Biochemist: The target is a globin family profile domain-containing protein from Rhabditomorpha, and the design is a 65-residue minibinder.

Target: MRDQIPNPQMMYTKNRSHSQNNVPSPVLRRAMHTARIQNLVKKLQRPPSGENIYINSSYSGRIFVAEQEEVNKICEEYQKVADKYGLFERMFIQLFLEEEVELSVHFGLDNLKEDELRKDQRFRTHVGKFQRFLTGILEMLSKGPEQAENIVQVLRIVGRQHGNVRSMSFTAEKWLIFKNVLLSLLCRDSTEKVYSTWSKFISFVIYEIKDAYLEQVRHARSSSCPHIAELAIFRRPEQRTKSICSRELMQHK

Starting design: SEEVVREAEELIKELAPVKAKGHIEVMQELISLIRQPSSPEYKSMLVDILAISIEQAREFFRENQ

Predicted complex (target, then binder):
């Protein structure tokens, strides 16, 4: 698991595997990655308006840039939410019944109406665990930038955990829908600047989770199906690829 | 609770022959982090994540029996 693959020097060890349609050539991908790093370096050398790099993920290369007072404000707004459970309950009800109906199938909660979801113990347990997760992330954020590594570490564990679940299919559209529903509930009465800070933070959280998810999906594919087939042999591939290597039919997210 | 950690350790032993590497790696990392010095709040969050990983790994084991 190479969390720092974006490093240009590491790319020389990846000697094949390009060549899908719609995928840029290896040379083009390296150039695009290099340009992205150079843009990040320019931003670091010219910090705007008292903003600082609050979190810098060495794994994804993503940063969260904010002033301490902006961070304090979103943490204070969250702390003041009187019914955090109810907020996340509404989020998951909206996701399951309106925006991402197939997501409920993954949890075994399909075919339940809103009143039935509110009473279902599995649903309530999931809502509570998400509440504690986001509360914990925001508590670490409020303690200061020294918690940045702990935040990133947890986000990446959650992402890899999601990558172990075959039934979940995460597209860019699904991540965007999740972000928009969450922000609409967290930020109902926020000023434009506070909303922008929430949006940047939630985007960082989601991107870090997604990056680790995709890394795990690629790792599982290379470890459990294709390379075993390549190493083993040489027997009739059709007989064995139909039943076990179905993981390669999962969408790359 | 230490009971969640013990449950994960026993499950890892059962998963070793079943090619559950991704599940084992996640649970092992969580166990390692839970055992390091850290705040009770951080540990509580890690335990919640470990409990979810246990449920996911048990489902994987049932599907691959």
């Amino acid at each position: 698991m190479r969390d720092q693959i974006p490093n240009p020097q590491m790319m020389y060890t990846k000697n094949r595997s390009h060549s899908q349609n719609n995928v840029p050539s290896p040379v083009l991908r390296r150039a695009m990655h290099t340009a992205r790093i150079q843009n990040l370096v320019k931003k670091l050398q010219r910090p705007p308006s008292g903003e600082n790099i609050y979190i810098n993920s060495s794994y994804s290369g993503r940063i969260f840039v904010a002033e301490q007072e902006e961070v304090n404000k979103i943490c204070e707004e969250y702390q003041k939410v009187a019914d955090k459970y109810g907020l996340f309950e509404r989020m998951f009800i909206q996701l399951f019944l309106e925006e991402e109906v197939e997501l409920s199938v993954h949890f075994g909660l399909d075919n339940l109406k809103e009143d039935e979801l509110r009473k279902d113990q599995r649903f309530r347990t999931h809502v509570g665990k998400f509440q504690r997760f986001l509360t914990g992330i925001l508590e670490m954020l409020s303690k200061g930038p020294e918690q940045a590594e702990n935040i990133v570490q947890v986000l990446r564990i959650v992402g890899r955990q999601h990558g172990n679940v075959r039934s979940m299919s995460f597209t860019a559209e699904k991540w965007l829908i999740f972000k928009n529903v969450l922000l609409s509930l967290l930020c109902r009465d926020s000023t434009e600047k506070v909303y922008s800070t929430w949006s940047k933070f939630i985007s960082f959280v989601i991107y870090e989770i997604k990056d680790a998810y995709l890394e795990q999906v690629r790792h599982a594919r290379s470890s459990s199906c294709p390379h075993i087939a390549e190493l083993a042999i040489f027997r009739r591939p059709e007989q064995r690829t139909k039943s076990i290597c179905s993981r390669e039919l999962m969408q790359h997210k | 609770s230490e009971e969640v950690v013990r449950e994960a350790e026993e499950l890892i032993k059962e998963l070793a022959p079943v090619k559950a590497k991704g599940h084992i790696e996640v649970m092992q990392e969580l166990i390692s982090l839970i055992r390091q010095p850290s705040s009770p709040e951080y540990k509580s969050m890690l335990v919640d994540i470990l409990a979810i990983s246990i449920e996911q790994a048990r489902e994987f084991f049932r599907e691959n029996q």

How does the binder sit?

Structural biologist: All structures and binding effects here are computed, not measured. The binder's second helix lies against target Ile157, Arg160 and Asn164. Its third helix sets Tyr42, Met45 and Ile49 on a hydrophobic patch that includes target Phe133, Met140, Val154 and Val158, and also reaches target Lys129, Arg132 and Gln161. We compare each mutant with the best design so far, the parent sequence.

Biochemist: Is the binder mutant with His23Tyr and Ile52His expected to keep, gain or lose binding?

Structural biologist: It likely keeps it, and neither edit is retained. Tyr23 still rests on target Asn164 and adds a hydrogen bond to its backbone, while His52 stays against target Gln161 and hydrogen-bonds to Lys129. The new bonds bring no net benefit.

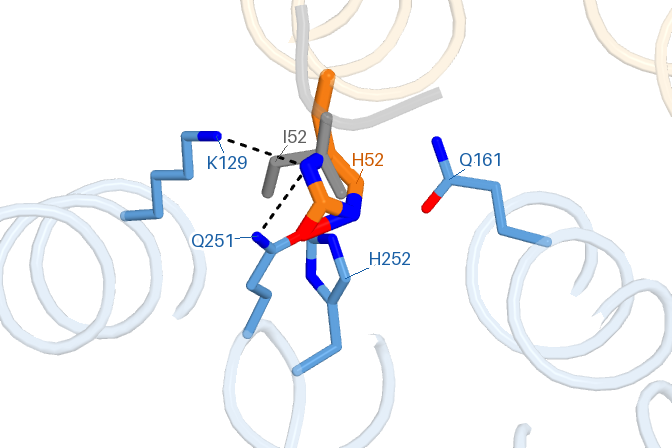
Ile52His near target Lys129 and Gln161, with the old side chain gray, the new one orange and target residues blue. Throughout, dashed lines are the polar contacts of just the one model drawn; the text follows the consensus of the predictions, so the two can differ.

Biochemist: Does Ile52Thr loosen the binder's hold?

Structural biologist: No, the predicted hold becomes firmer, and Thr52 joins the parent sequence. It trades packing against target Lys129 for a hydrogen bond and still meets Gln161. A small polar side chain may suit these polar neighbours.

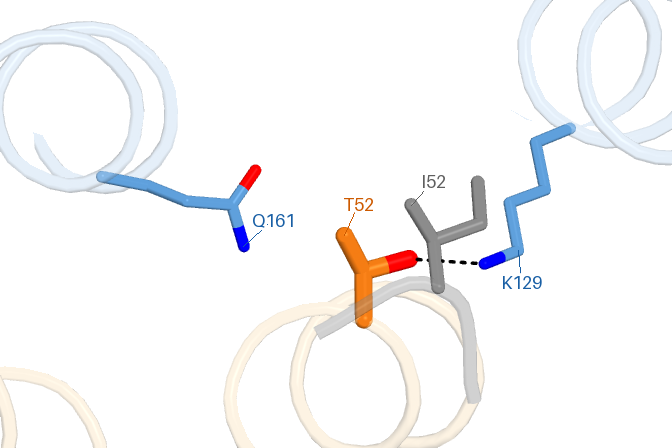
Ile52Thr beside target Lys129 and Gln161.

Biochemist: How does Met45Asn with Leu46Met fare?

Structural biologist: Far worse in the prediction, so both are dropped. Met45 sits on target Gly136 and Val154, with binder Leu46 grazing the latter. The mutant cannot be placed reliably, but a short polar asparagine plausibly fits that greasy patch poorly.

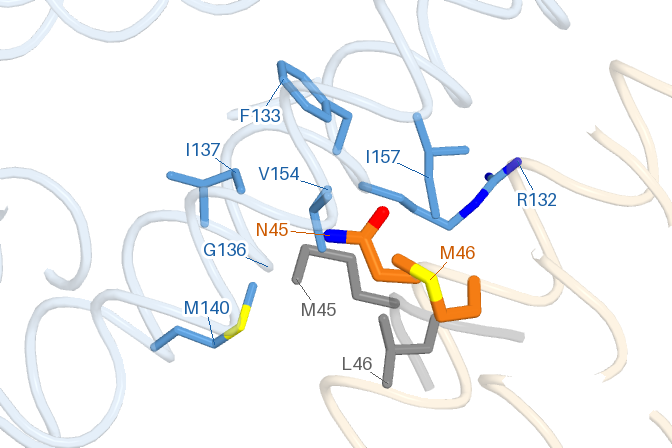
Met45Asn and Leu46Met near target Phe133, Gly136, Met140 and Val154.

Biochemist: Should His23Thr keep, gain or lose binding?

Structural biologist: It is expected to lose binding, so His23 stays. Threonine only brushes target Asn164, where histidine packs. The binder shifts, and its Thr52 and Gln56 lose their packing against target Gln161.

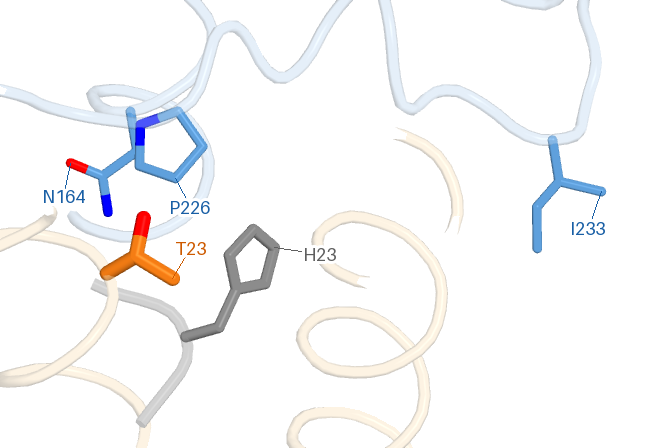
His23Thr near target Asn164, Pro226 and Ile233.

Biochemist: Do Gly22Gln and Ser53His reduce the hold?

Structural biologist: Yes, the modelled hold is reduced, and neither is kept. The hydrogen bonds from Gly22's backbone to target Asn164 and from Ser53 to target Gln161 both disappear. The binder moves, forming other contacts but losing packing along its second helix. Either larger side chain could be responsible.

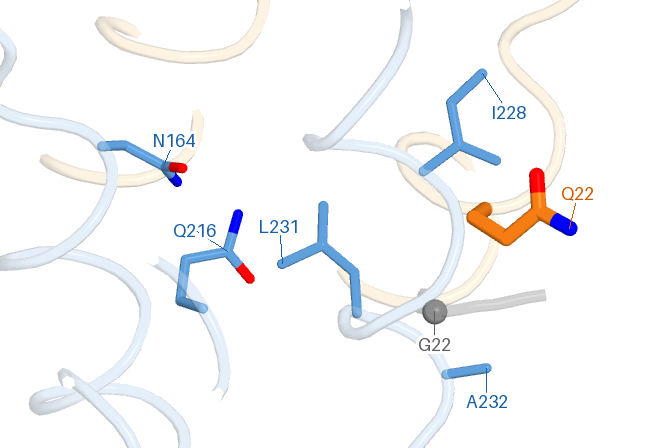
Gly22Gln near target Asn164, Gln216 and Leu231.

Biochemist: How does Thr52Lys with Gln56Met compare with the parent sequence?

Structural biologist: It is predicted to fare worse and is set aside. Met56 adds contact with target His162 in a shifted pose, but Lys52 gives up the hydrogen bond to target Lys129. Bringing two positive charges together may contribute.

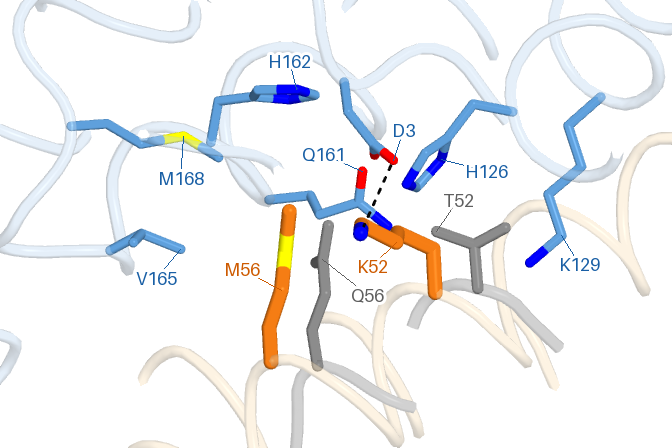
Thr52Lys and Gln56Met near target Lys129, Gln161, His162 and Val165.

Biochemist: What is expected of binding with Phe60Trp?

Structural biologist: It likely stays about the same, so Phe60 remains. The binder repositions, but neither ring makes lasting contact with the target.

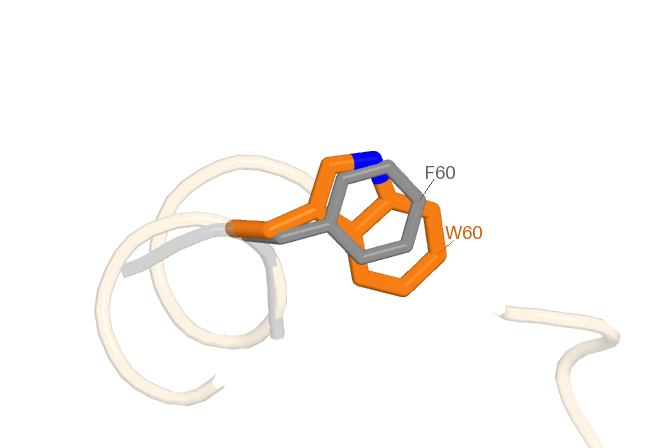
Phe60Trp, with the old binder laid onto the new pose and no target residue close enough to draw.

Biochemist: Do Met45Trp and Leu46Trp weaken the hold?

Structural biologist: Yes, the predicted hold is far weaker, and both are discarded. No dependable pose emerges. Met45 lies against target Gly136 and Val154, and there may be no room for two bulky rings, however hydrophobic.

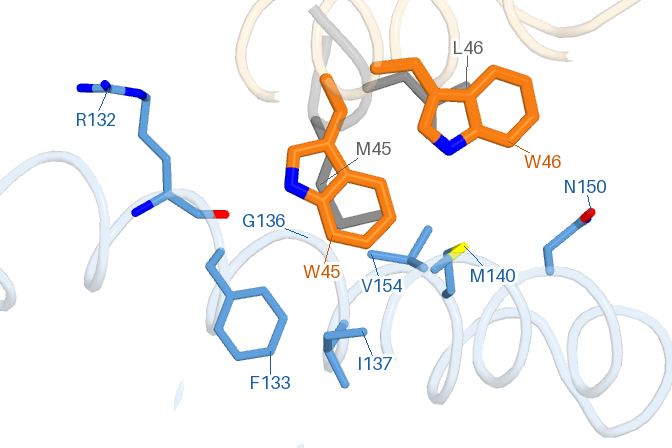
Met45Trp and Leu46Trp near target Phe133, Gly136, Met140 and Val154.

Biochemist: How does His23Ala fare?

Structural biologist: Worse, by the prediction, so it is not kept. Alanine hardly reaches target Asn164, and the pose changes. Together with the threonine and tyrosine mutants, this suggests the position needs a ring's reach and flat surface.

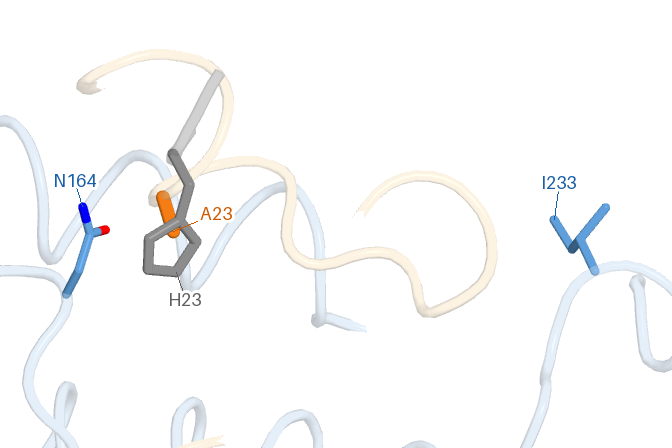
His23Ala near target Asn164 and Ile233.

Biochemist: Is Ser53Gln expected to keep, gain or lose binding?

Structural biologist: It likely keeps it, and the parent sequence stands. The hydrogen bond to target Gln161 goes, while a shift lets binder Glu25 bond to target His219, perhaps in compensation.

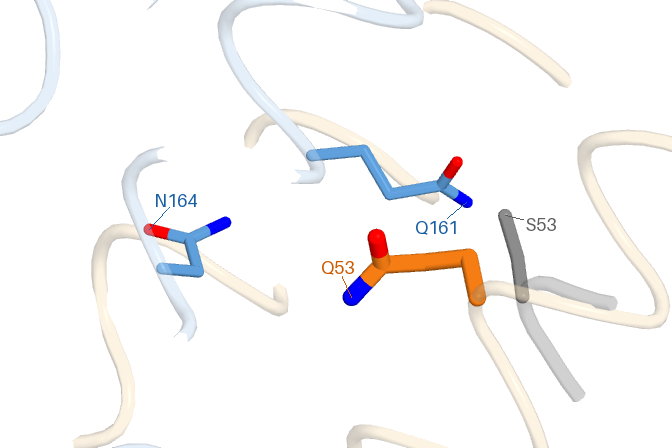
Ser53Gln beside target Gln161 and Asn164.

Biochemist: Does Ile49Leu reduce the hold?

Structural biologist: No, the computed hold is firmer, and Leu49 is carried forward. Isoleucine touches target Val158, whereas leucine meets Val154 and Ile157 and preserves the backbone hydrogen bond to Gln161. Binder Glu29 loses its packing against target Ile157. Branching farther from the backbone may fit this hydrophobic surface better.

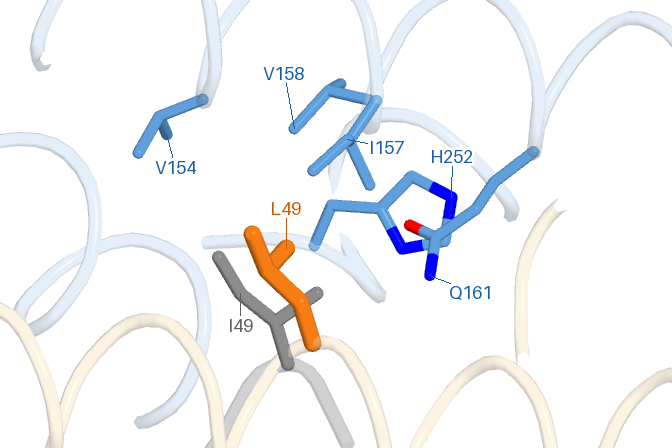
Ile49Leu among target Val154, Ile157, Val158 and Gln161.

Biochemist: How does Val26Trp compare?

Structural biologist: It is predicted to fare far worse, so Val26 stays. Valine rests on target Arg160, and tryptophan also reaches Ile157, Gln161 and Leu231. However, binder Gly22 and His23 leave target Asn164, and binder Leu49 leaves target Val154. The ring seems to lever the binder out of place.

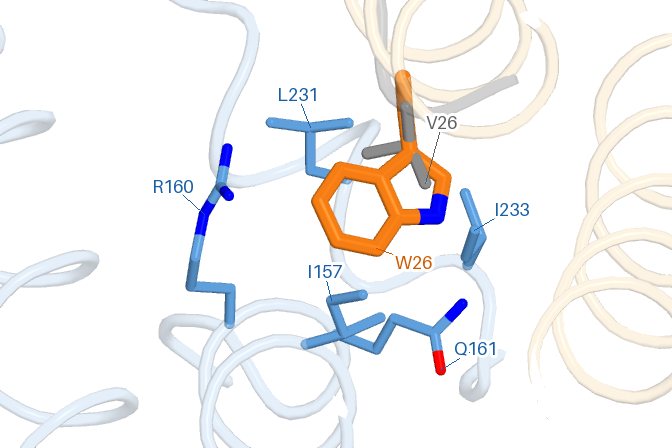
Val26Trp near target Ile157, Arg160, Gln161 and Leu231, with the old binder laid onto the new pose.

Biochemist: Should Ser44Arg with Asp48Phe keep, gain or lose binding?

Structural biologist: It is expected to gain binding, and both edits are kept. Ser44 has no stable partner, whereas Arg44 forms a salt bridge with target Glu139. Phe48 gives up aspartate's salt bridge to target Arg132 and lies against Lys129, Arg132 and Phe133, where the long charged side chains offer carbon surface to a ring. Nearby contacts rearrange too, and neither edit can be credited alone.

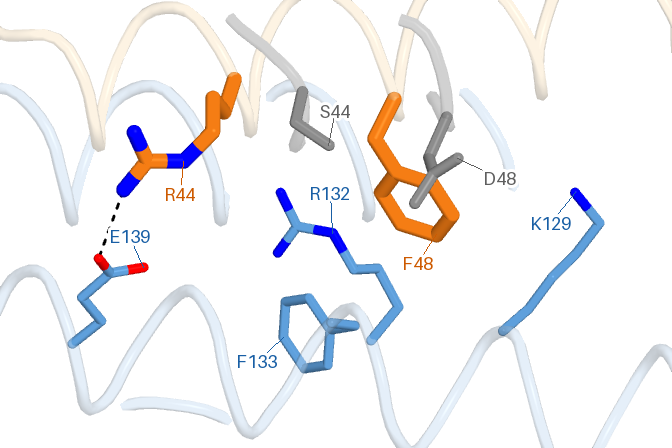
Ser44Arg and Asp48Phe with target Lys129, Arg132, Phe133 and Glu139.

Biochemist: Do Ala16Asp and Phe61Leu loosen the hold?

Structural biologist: No, the modelled hold becomes firmer, and both enter the parent sequence. Position 16 is in a loop and 61 in the third helix. Neither steadily touches the target before or after, so the contacts do not explain this.

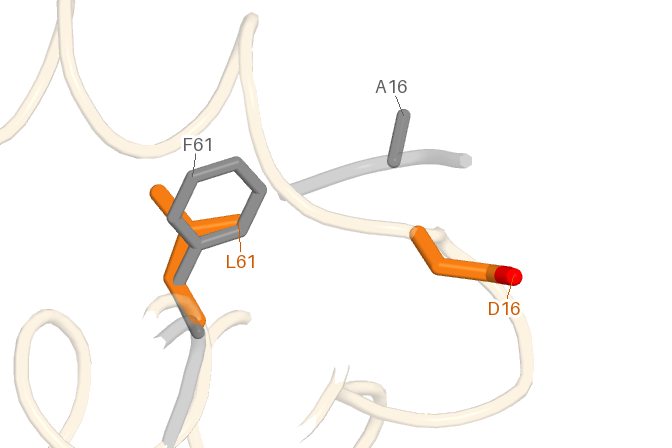
Ala16Asp and Phe61Leu, with the old binder laid onto the new pose and no target residue close enough to draw.

Biochemist: How does Gln56Asp fare?

Structural biologist: About equally in the prediction, so Gln56 remains. The pose shifts, but either side chain leans on target Val165.

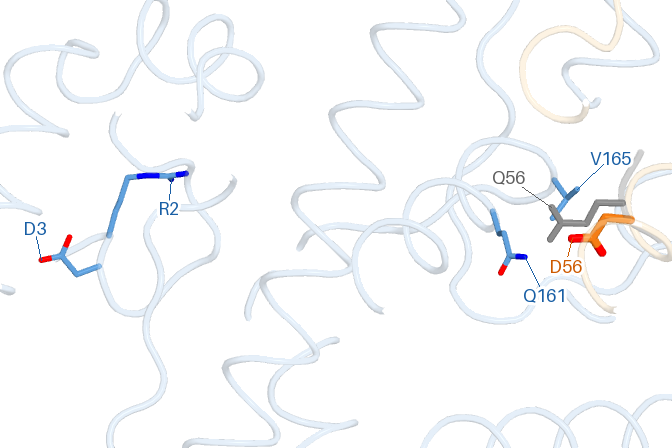
Gln56Asp near target Arg2, Asp3, Gln161 and Val165.

Biochemist: Which design is best overall?

Structural biologist: The one carrying Ala16Asp, Ser44Arg, Asp48Phe, Ile49Leu, Ile52Thr and Phe61Leu. It is predicted to bind far better than the start, with a confidently modelled interface.

Its sequence: SEEVVREAEELIKELDPVKAKGHIEVMQELISLIRQPSSPEYKRMLVFLLATSIEQAREFLRENQ

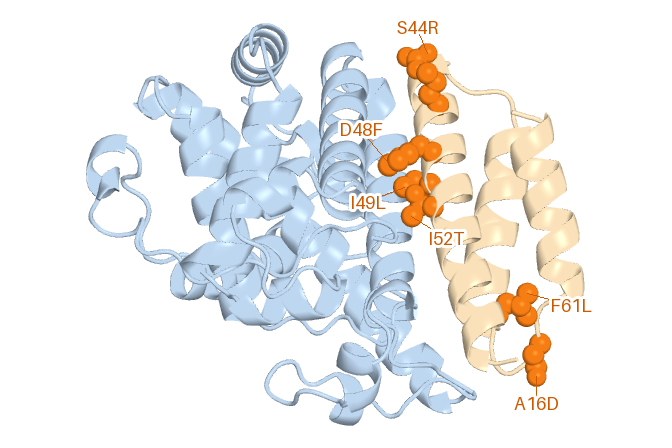
The final complex, with the target pale blue, the binder pale orange and side chains that differ from the start as orange spheres.

Biochemist: What does this target want from a binder?

Structural biologist: The predictions favor a hydrophobic face of binder Tyr42, Met45, Phe48 and Leu49 over target Phe133, Met140, Val154 and Val158, with binder Leu30 on target Ile157. Around it, binder Glu29, Arg44 and Glu55 pair with target Arg160, Glu139 and Lys129, respectively. They also favor binder Gly22 and a ring at 23 beside target Asn164, and a small polar residue at binder position 52, although Thr52 is not among the final model's contacts.

They disfavor short side chains at binder position 23 and tryptophan at 26. From paired edits only, they also caution against asparagine at 45, tryptophans at 45 and 46, glutamine at 22 and lysine at 52.